Researcher: The target is the transcriptional regulator HTH-type FeoC domain-containing protein from Hyphomicrobiales: MLTLSALKSCLIDRRCASLAELALHFDSSRDAVRQALQQLEAKGSARRKDKSASCRCAGGCGCDEEVWEWCN

The starting nanobody is: QVQLQESGGGLVQPGGSLRLSCAASGSISTPWAMGWYRQVPGKERELVATILDTGRSDFADSARGRFTISRGNAKNTVYLQMNNLKPEDTAVYYCWSRLWSSYYDATWGQGTQVTVSS

A model of the two together, with the target as the first chain:
Amino acid sequence: MLTLSALKSCLIDRRCASLAELALHFDSSRDAVRQALQQLEAKGSARRKDKSASCRCAGGCGCDEEVWEWCN
Amino acid sequence: QVQLQESGGGLVQPGGSLRLSCAASGSISTPWAMGWYRQVPGKERELVATILDTGRSDFADSARGRFTISRGNAKNTVYLQMNNLKPEDTAVYYCWSRLWSSYYDATWGQGTQVTVSS
């Protein structure tokens, strides 16, 4: 179930994940997950990685995938 | 570290079918996610399909309706069934996998060539 708490826990465990992976994991639309990620971003808890800075996620995240990471 | 081995690529005529296989080894954990990217020379890799260990899957718009993806019983093997192939599907297809709790998120295979020529 998609909640801010569950999403936060997922990002903490994974360090980063693509929007596509998170949408599948939570059985939710990409838009719903993006809105939740944006709320975490507003709190300073998550951020969207730049495409050039996503090389640690490159395999699973793809070159043009929307990738988000946990902010300590 | 997980190692990935792809197979099943080749040359087919337009309208034909191919089935790609990928096996993950070297890990004691079942991969959380597996899937396929493809790359045309000179272009960035394009996500084709993703499947989680729950069996949930999704596809790029270009593949939706023509391709299906599945995982083997042990969930460390992934298959991509490609039907009604078009010349635009010509690319190197890369398998990838991700563990749930991995400090490094993904591993890639070396790729398998798919060529669709008229």

Modeller: All structures and binding outcomes here come from computation, not measurement.

Researcher: Numbering each chain sequentially, what does p.Ala33Arg + p.Leu99Ser do in the binder's CDR1 and CDR3?

Modeller: Computed binding goes down. Neither this mutant nor the start has a reliable placement on the target, so contacts cannot explain why. The start remains the working design.

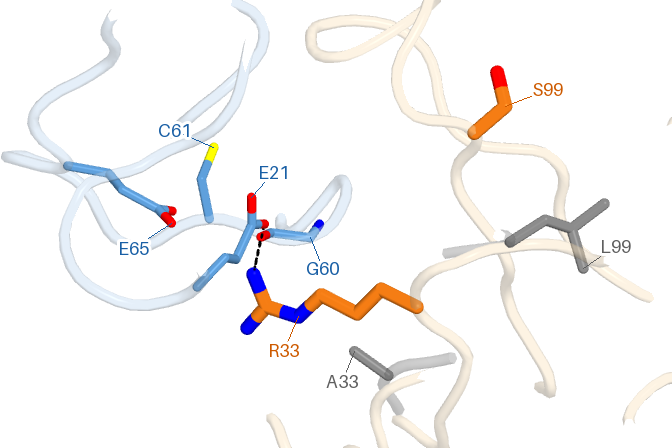
Binder p.Ala33Arg + p.Leu99Ser, old side chains gray and new ones orange, with target Glu21, Cys61 and Glu65 in blue. These views use one predicted model apiece and draw its polar contacts as dashes; the description keeps to bonds found in a majority of the models.

Researcher: What about p.Arg56Lys in CDR2?

Modeller: It is predicted to stabilize the complex and is kept. A credible pose emerges, with Lys56 lying against target Leu24, hydrogen-bonding to the His25 backbone and forming a salt bridge with Asp27. The charge is unchanged, so lysine's slimmer tip may simply fit better.

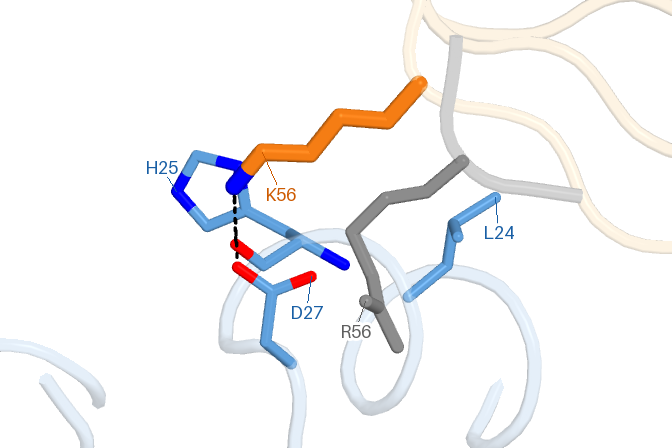
Binder p.Arg56Lys with target Leu24, His25 and Asp27.

Researcher: And p.Thr50Ser + p.Leu52Asn, also in CDR2?

Modeller: This is a far poorer predicted binder and is dropped. Binder Thr50 and Leu52 both touch target Leu24, with Leu52 also reaching His25, whereas the mutant has no dependable pose. Losing nonpolar surface against this helix probably hurts, though the two effects cannot be separated.

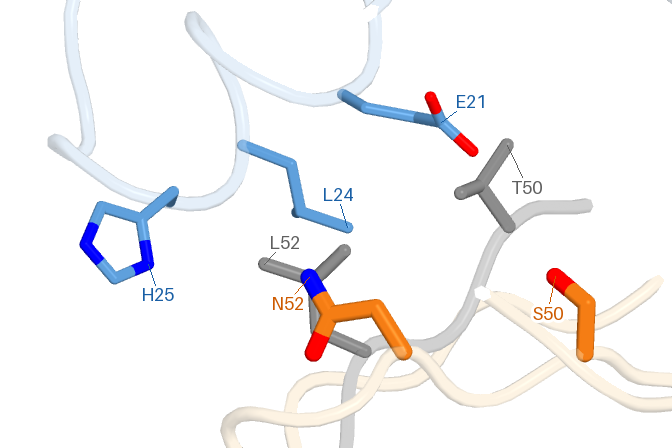
Binder p.Thr50Ser + p.Leu52Asn with target Glu21, Leu24 and His25.

Researcher: How does p.Thr50His + p.Ser101Asp fare?

Modeller: Computed binding goes up, and both join the working design. The larger His50 keeps target Leu24 and adds Ala20 and Glu21. In CDR3, Asp101 forms a salt bridge with target Arg15, where serine has no lasting partner. A like-charge approach between binder Glu44 and target Asp64 also disappears. Either mutation could be responsible.

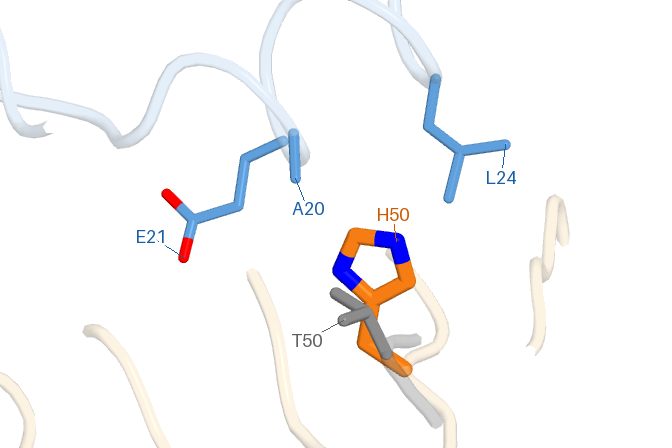
Binder p.Thr50His with target Ala20, Glu21 and Leu24.

Researcher: What happens with p.Arg98His in CDR3?

Modeller: It gives a better predicted binder and carries forward. Arginine's salt bridges to target Glu21 and Glu65 go, but histidine nestles against Ala17 and Glu21, hydrogen-bonding to Glu21 and the Cys16 backbone. Binder Trp32 gains target Cys10, and binder Glu44 bonds to the target's Asp64 backbone. Fit seems to matter more than charge here.

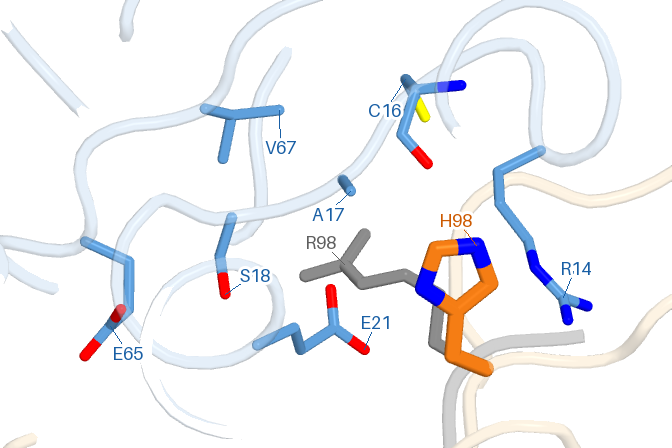
Binder p.Arg98His with target Cys16, Ala17, Glu21 and Glu65.

Researcher: And nearby p.Trp100Tyr?

Modeller: Computed binding is essentially unchanged, so Trp100 stays. Either aromatic ring rests against target Arg14, which may explain the tolerance, although binder Arg45 loses touch with target Cys63.

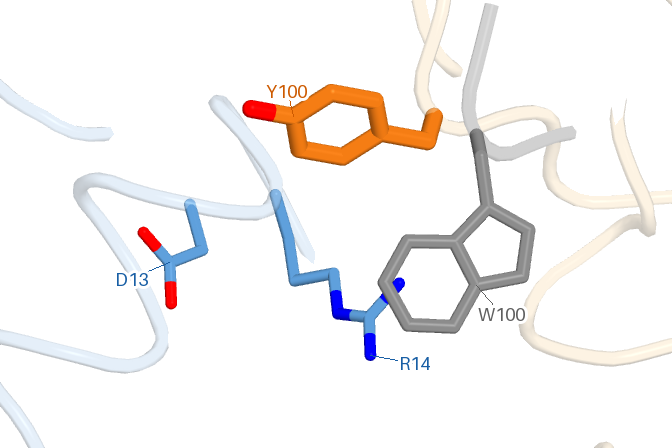
Binder p.Trp100Tyr with target Asp13 and Arg14.

Researcher: What does p.Ser57Leu do in CDR2?

Modeller: It is predicted to destabilize the complex greatly and is discarded. Like serine, leucine only grazes target Leu24. Meanwhile, binder Asp58 loses Leu24, and binder Glu44 loses its bond to the target's Asp64 backbone. The damage may therefore be indirect.

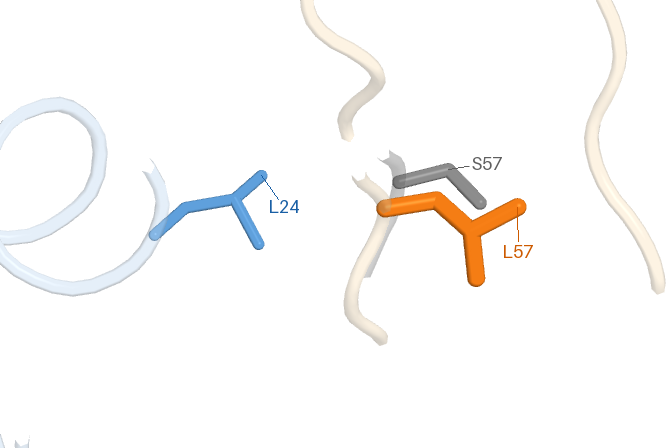
Binder p.Ser57Leu with target Leu24.

Researcher: And p.Ser57Thr + p.Asp58Asn?

Modeller: Computed binding falls sharply, so neither is kept. Both positions meet target Leu24 much as before, but binder His50 loses Ala20 and Leu24, and Glu44 again loses that backbone bond. A disturbed CDR2 is plausible, with neither mutation singled out.

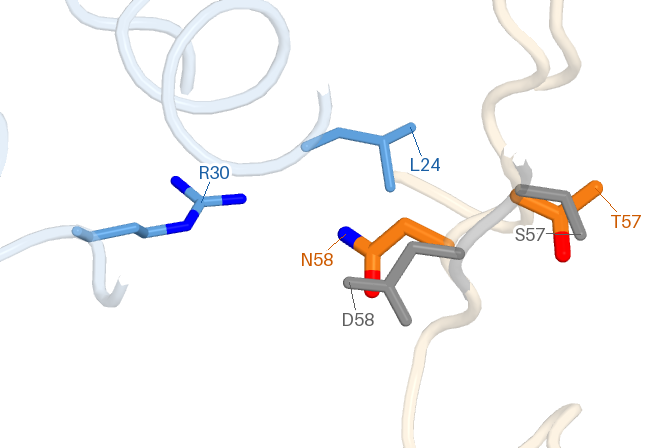
Binder p.Ser57Thr + p.Asp58Asn with target Leu24 and Arg30.

Researcher: How about p.Leu52Ile?

Modeller: The mutant is a much poorer predicted binder and is set aside. Leucine's contacts with target Leu24 and His25 give way to an uncertain pose. Isoleucine is similarly hydrophobic but branches nearer the backbone, suggesting that shape matters.

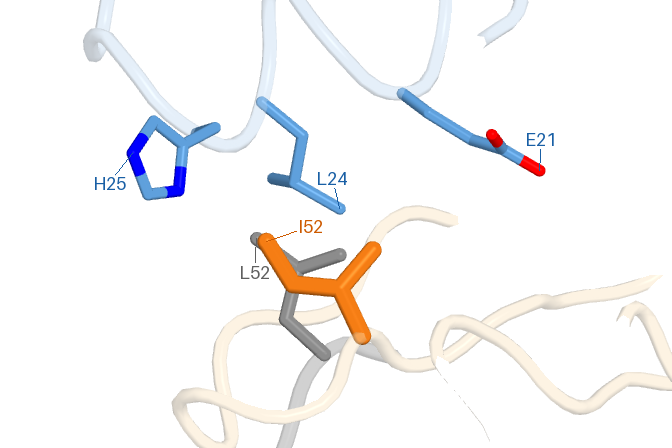
Binder p.Leu52Ile with target Glu21, Leu24 and His25.

Researcher: And p.Leu52Ala?

Modeller: Computed binding drops steeply, and Leu52 stays. Again there is no trustworthy pose. Alanine is probably too short to cover target Leu24 and His25 as leucine does.

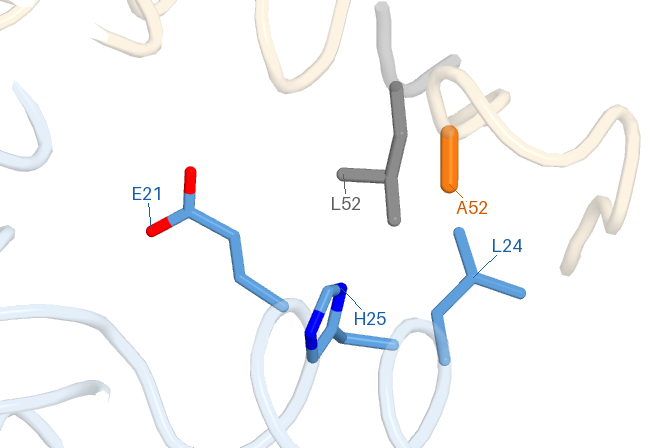
Binder p.Leu52Ala with target Glu21, Leu24 and His25.

Researcher: What comes of p.Ile28Thr + p.Leu99Gly, in CDR1 and CDR3?

Modeller: The pair is predicted to stabilize the complex and enters the working design. Neither old residue holds a steady contact, nor does Thr28, and Gly99 merely brushes target Arg14. However, the pose shifts: binder Tyr37 gains target Cys63, binder Trp96 gains Ala58, and binder Arg45 pairs backbones with Asp64. Some contacts go, including Tyr37's hydrogen bond to target Glu65. Glycine may let CDR3 settle differently, but its effect is not isolated.

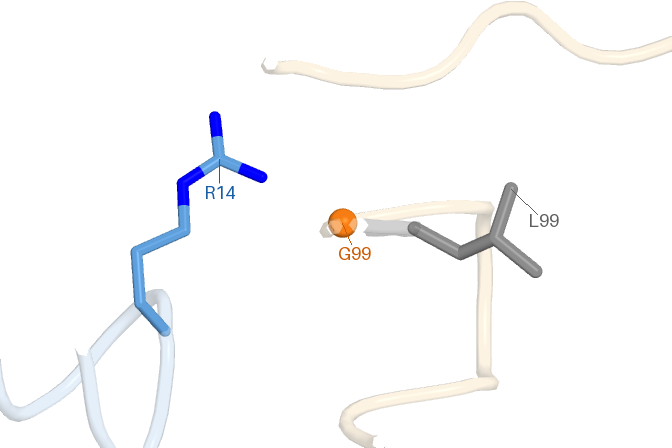
Binder p.Leu99Gly with target Arg14.

Researcher: What about p.Asp105Ser + p.Ala106Val in CDR3?

Modeller: Computed binding goes down, and the pair is dropped. Asp105's contact with target Arg56 disappears, as does Ala106's backbone hydrogen bond to it. Val106 touches target Ala58 while binder Trp96 and His98 lose it, so the added bulk may displace useful neighbours, though either mutation could contribute.

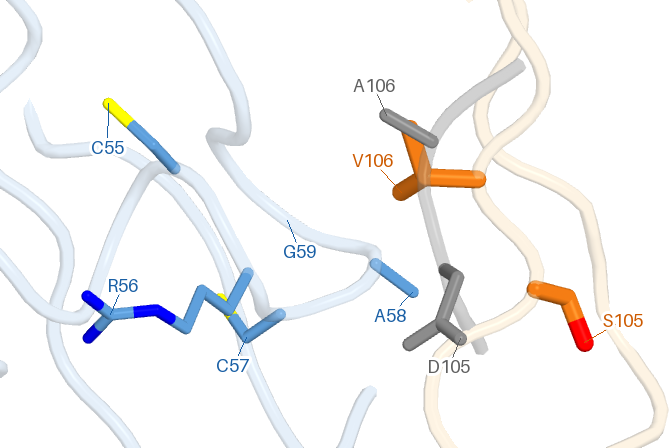
Binder p.Asp105Ser + p.Ala106Val with target Arg56, Ala58 and Gly59.

Researcher: And p.His98Arg in this background?

Modeller: Restoring arginine makes a poorer predicted binder, so His98 remains. Arginine forms salt bridges with target Glu21 and Asp64 but gives up Ala17 and Ala58. The pose moves, and binder Tyr37 loses target Cys63 and Glu65. Charge pairing apparently fails to repay the lost fit.

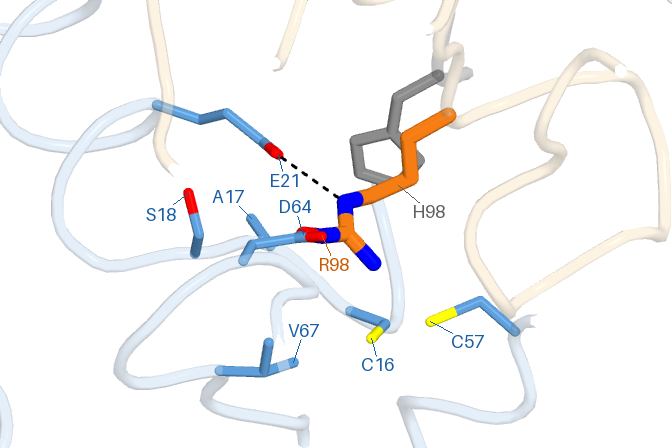
Binder p.His98Arg with target Ala17, Glu21 and Asp64.

Researcher: How does p.Trp32Tyr in CDR1 fare?

Modeller: It is predicted to destabilize the complex severely and is not kept. Tryptophan spans target Cys10, Arg14, Ala17, Glu21 and His25. Tyrosine retains Arg14 and Glu21 and hydrogen-bonds to His25, but loses Cys10 and Ala17. Binder Glu44 also loses its salt bridge to target Lys51. The broader ring probably suits this largely helical surface better.

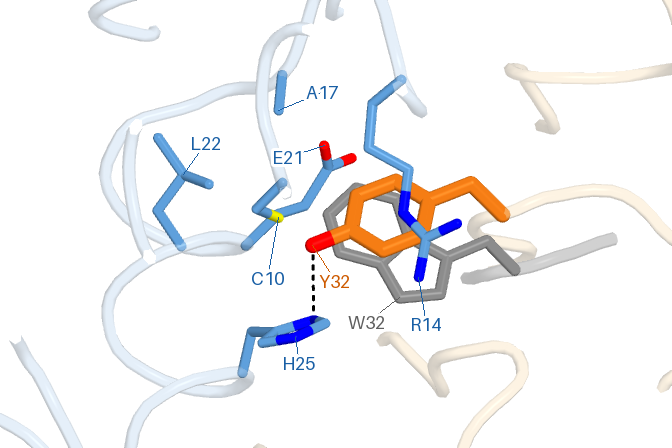
Binder p.Trp32Tyr with target Cys10, Arg14, Ala17, Glu21 and His25.

Researcher: What about p.Leu52Asn + p.Trp96Glu?

Modeller: Computed binding plunges, leaving the working design unchanged. Leu52 covers target Leu24 and His25, and CDR3's Trp96 lies against target Glu21 and Ala58, but the mutant cannot be placed reliably. Glutamate might repel Glu21, although other Leu52 replacements lose the pose on their own.

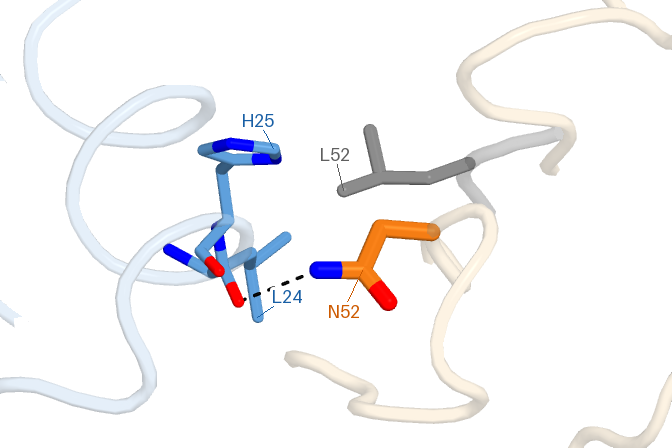
Binder p.Leu52Asn with target Leu24 and His25.

Researcher: And p.His98Trp?

Modeller: This is a far poorer predicted binder, so histidine stays. Tryptophan keeps target Ala17, reaches Val67 and bonds to the Cys16 backbone, but loses Ala58 and the Glu21 hydrogen bond. As with arginine, the pose shifts and binder Tyr37 loses target Cys63 and Glu65, suggesting that larger residues fit poorly here.

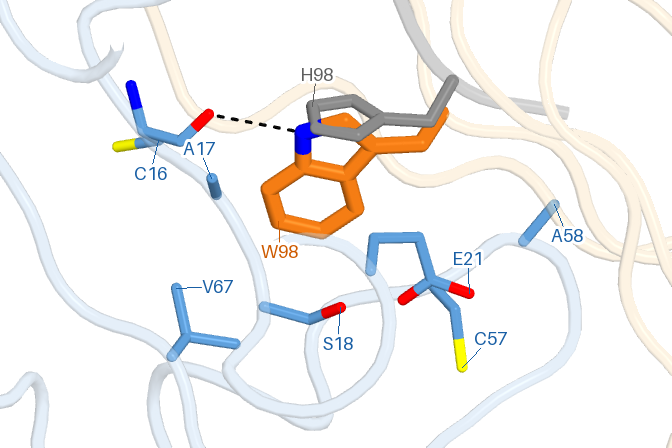
Binder p.His98Trp with target Cys16, Ala17, Glu21, Ala58 and Val67.

Researcher: Which design comes out best overall?

Modeller: The one carrying p.Ile28Thr + p.Thr50His + p.Arg56Lys + p.Arg98His + p.Leu99Gly + p.Ser101Asp. It is a far better predicted binder than the start, with moderate confidence in its modelled interface: QVQLQESGGGLVQPGGSLRLSCAASGSTSTPWAMGWYRQVPGKERELVAHILDTGKSDFADSARGRFTISRGNAKNTVYLQMNNLKPEDTAVYYCWSHGWDSYYDATWGQGTQVTVSS

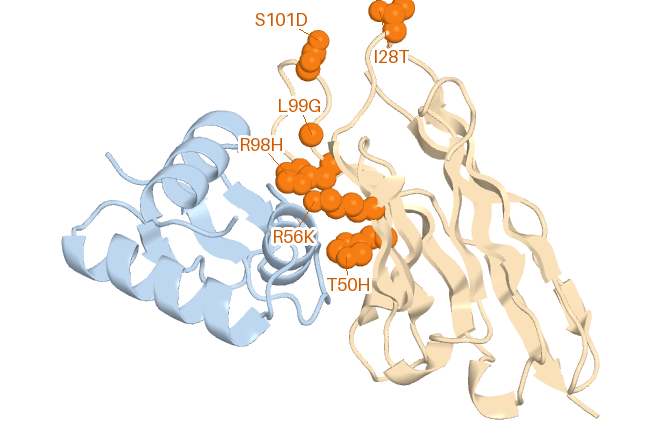
The final complex, target pale blue and binder pale orange, with side chains that differ from the start as orange spheres.

Researcher: What does this target want from a binder?

Modeller: The predictions favor close-fitting cover of the target's Ala17, Glu21, Leu24 and His25. On the binder, that means broad tryptophan at 32, leucine at 52, compact, hydrogen-bonding histidine at 98, and lysine at 56 reaching target Asp27. His50 and Trp96 add contact, though their evidence comes from paired mutations.

Binder framework residues Tyr37, Glu44, Arg45 and Trp108, with Asp105 and Ala106, hold the target loop from Arg56 to Glu65, partly through backbone hydrogen bonds. Binder position 100 accepts tryptophan or tyrosine.

The predictions argue against reshaping Leu52, shrinking Trp32, enlarging Ser57 or His98, and trading a snug fit for salt bridges.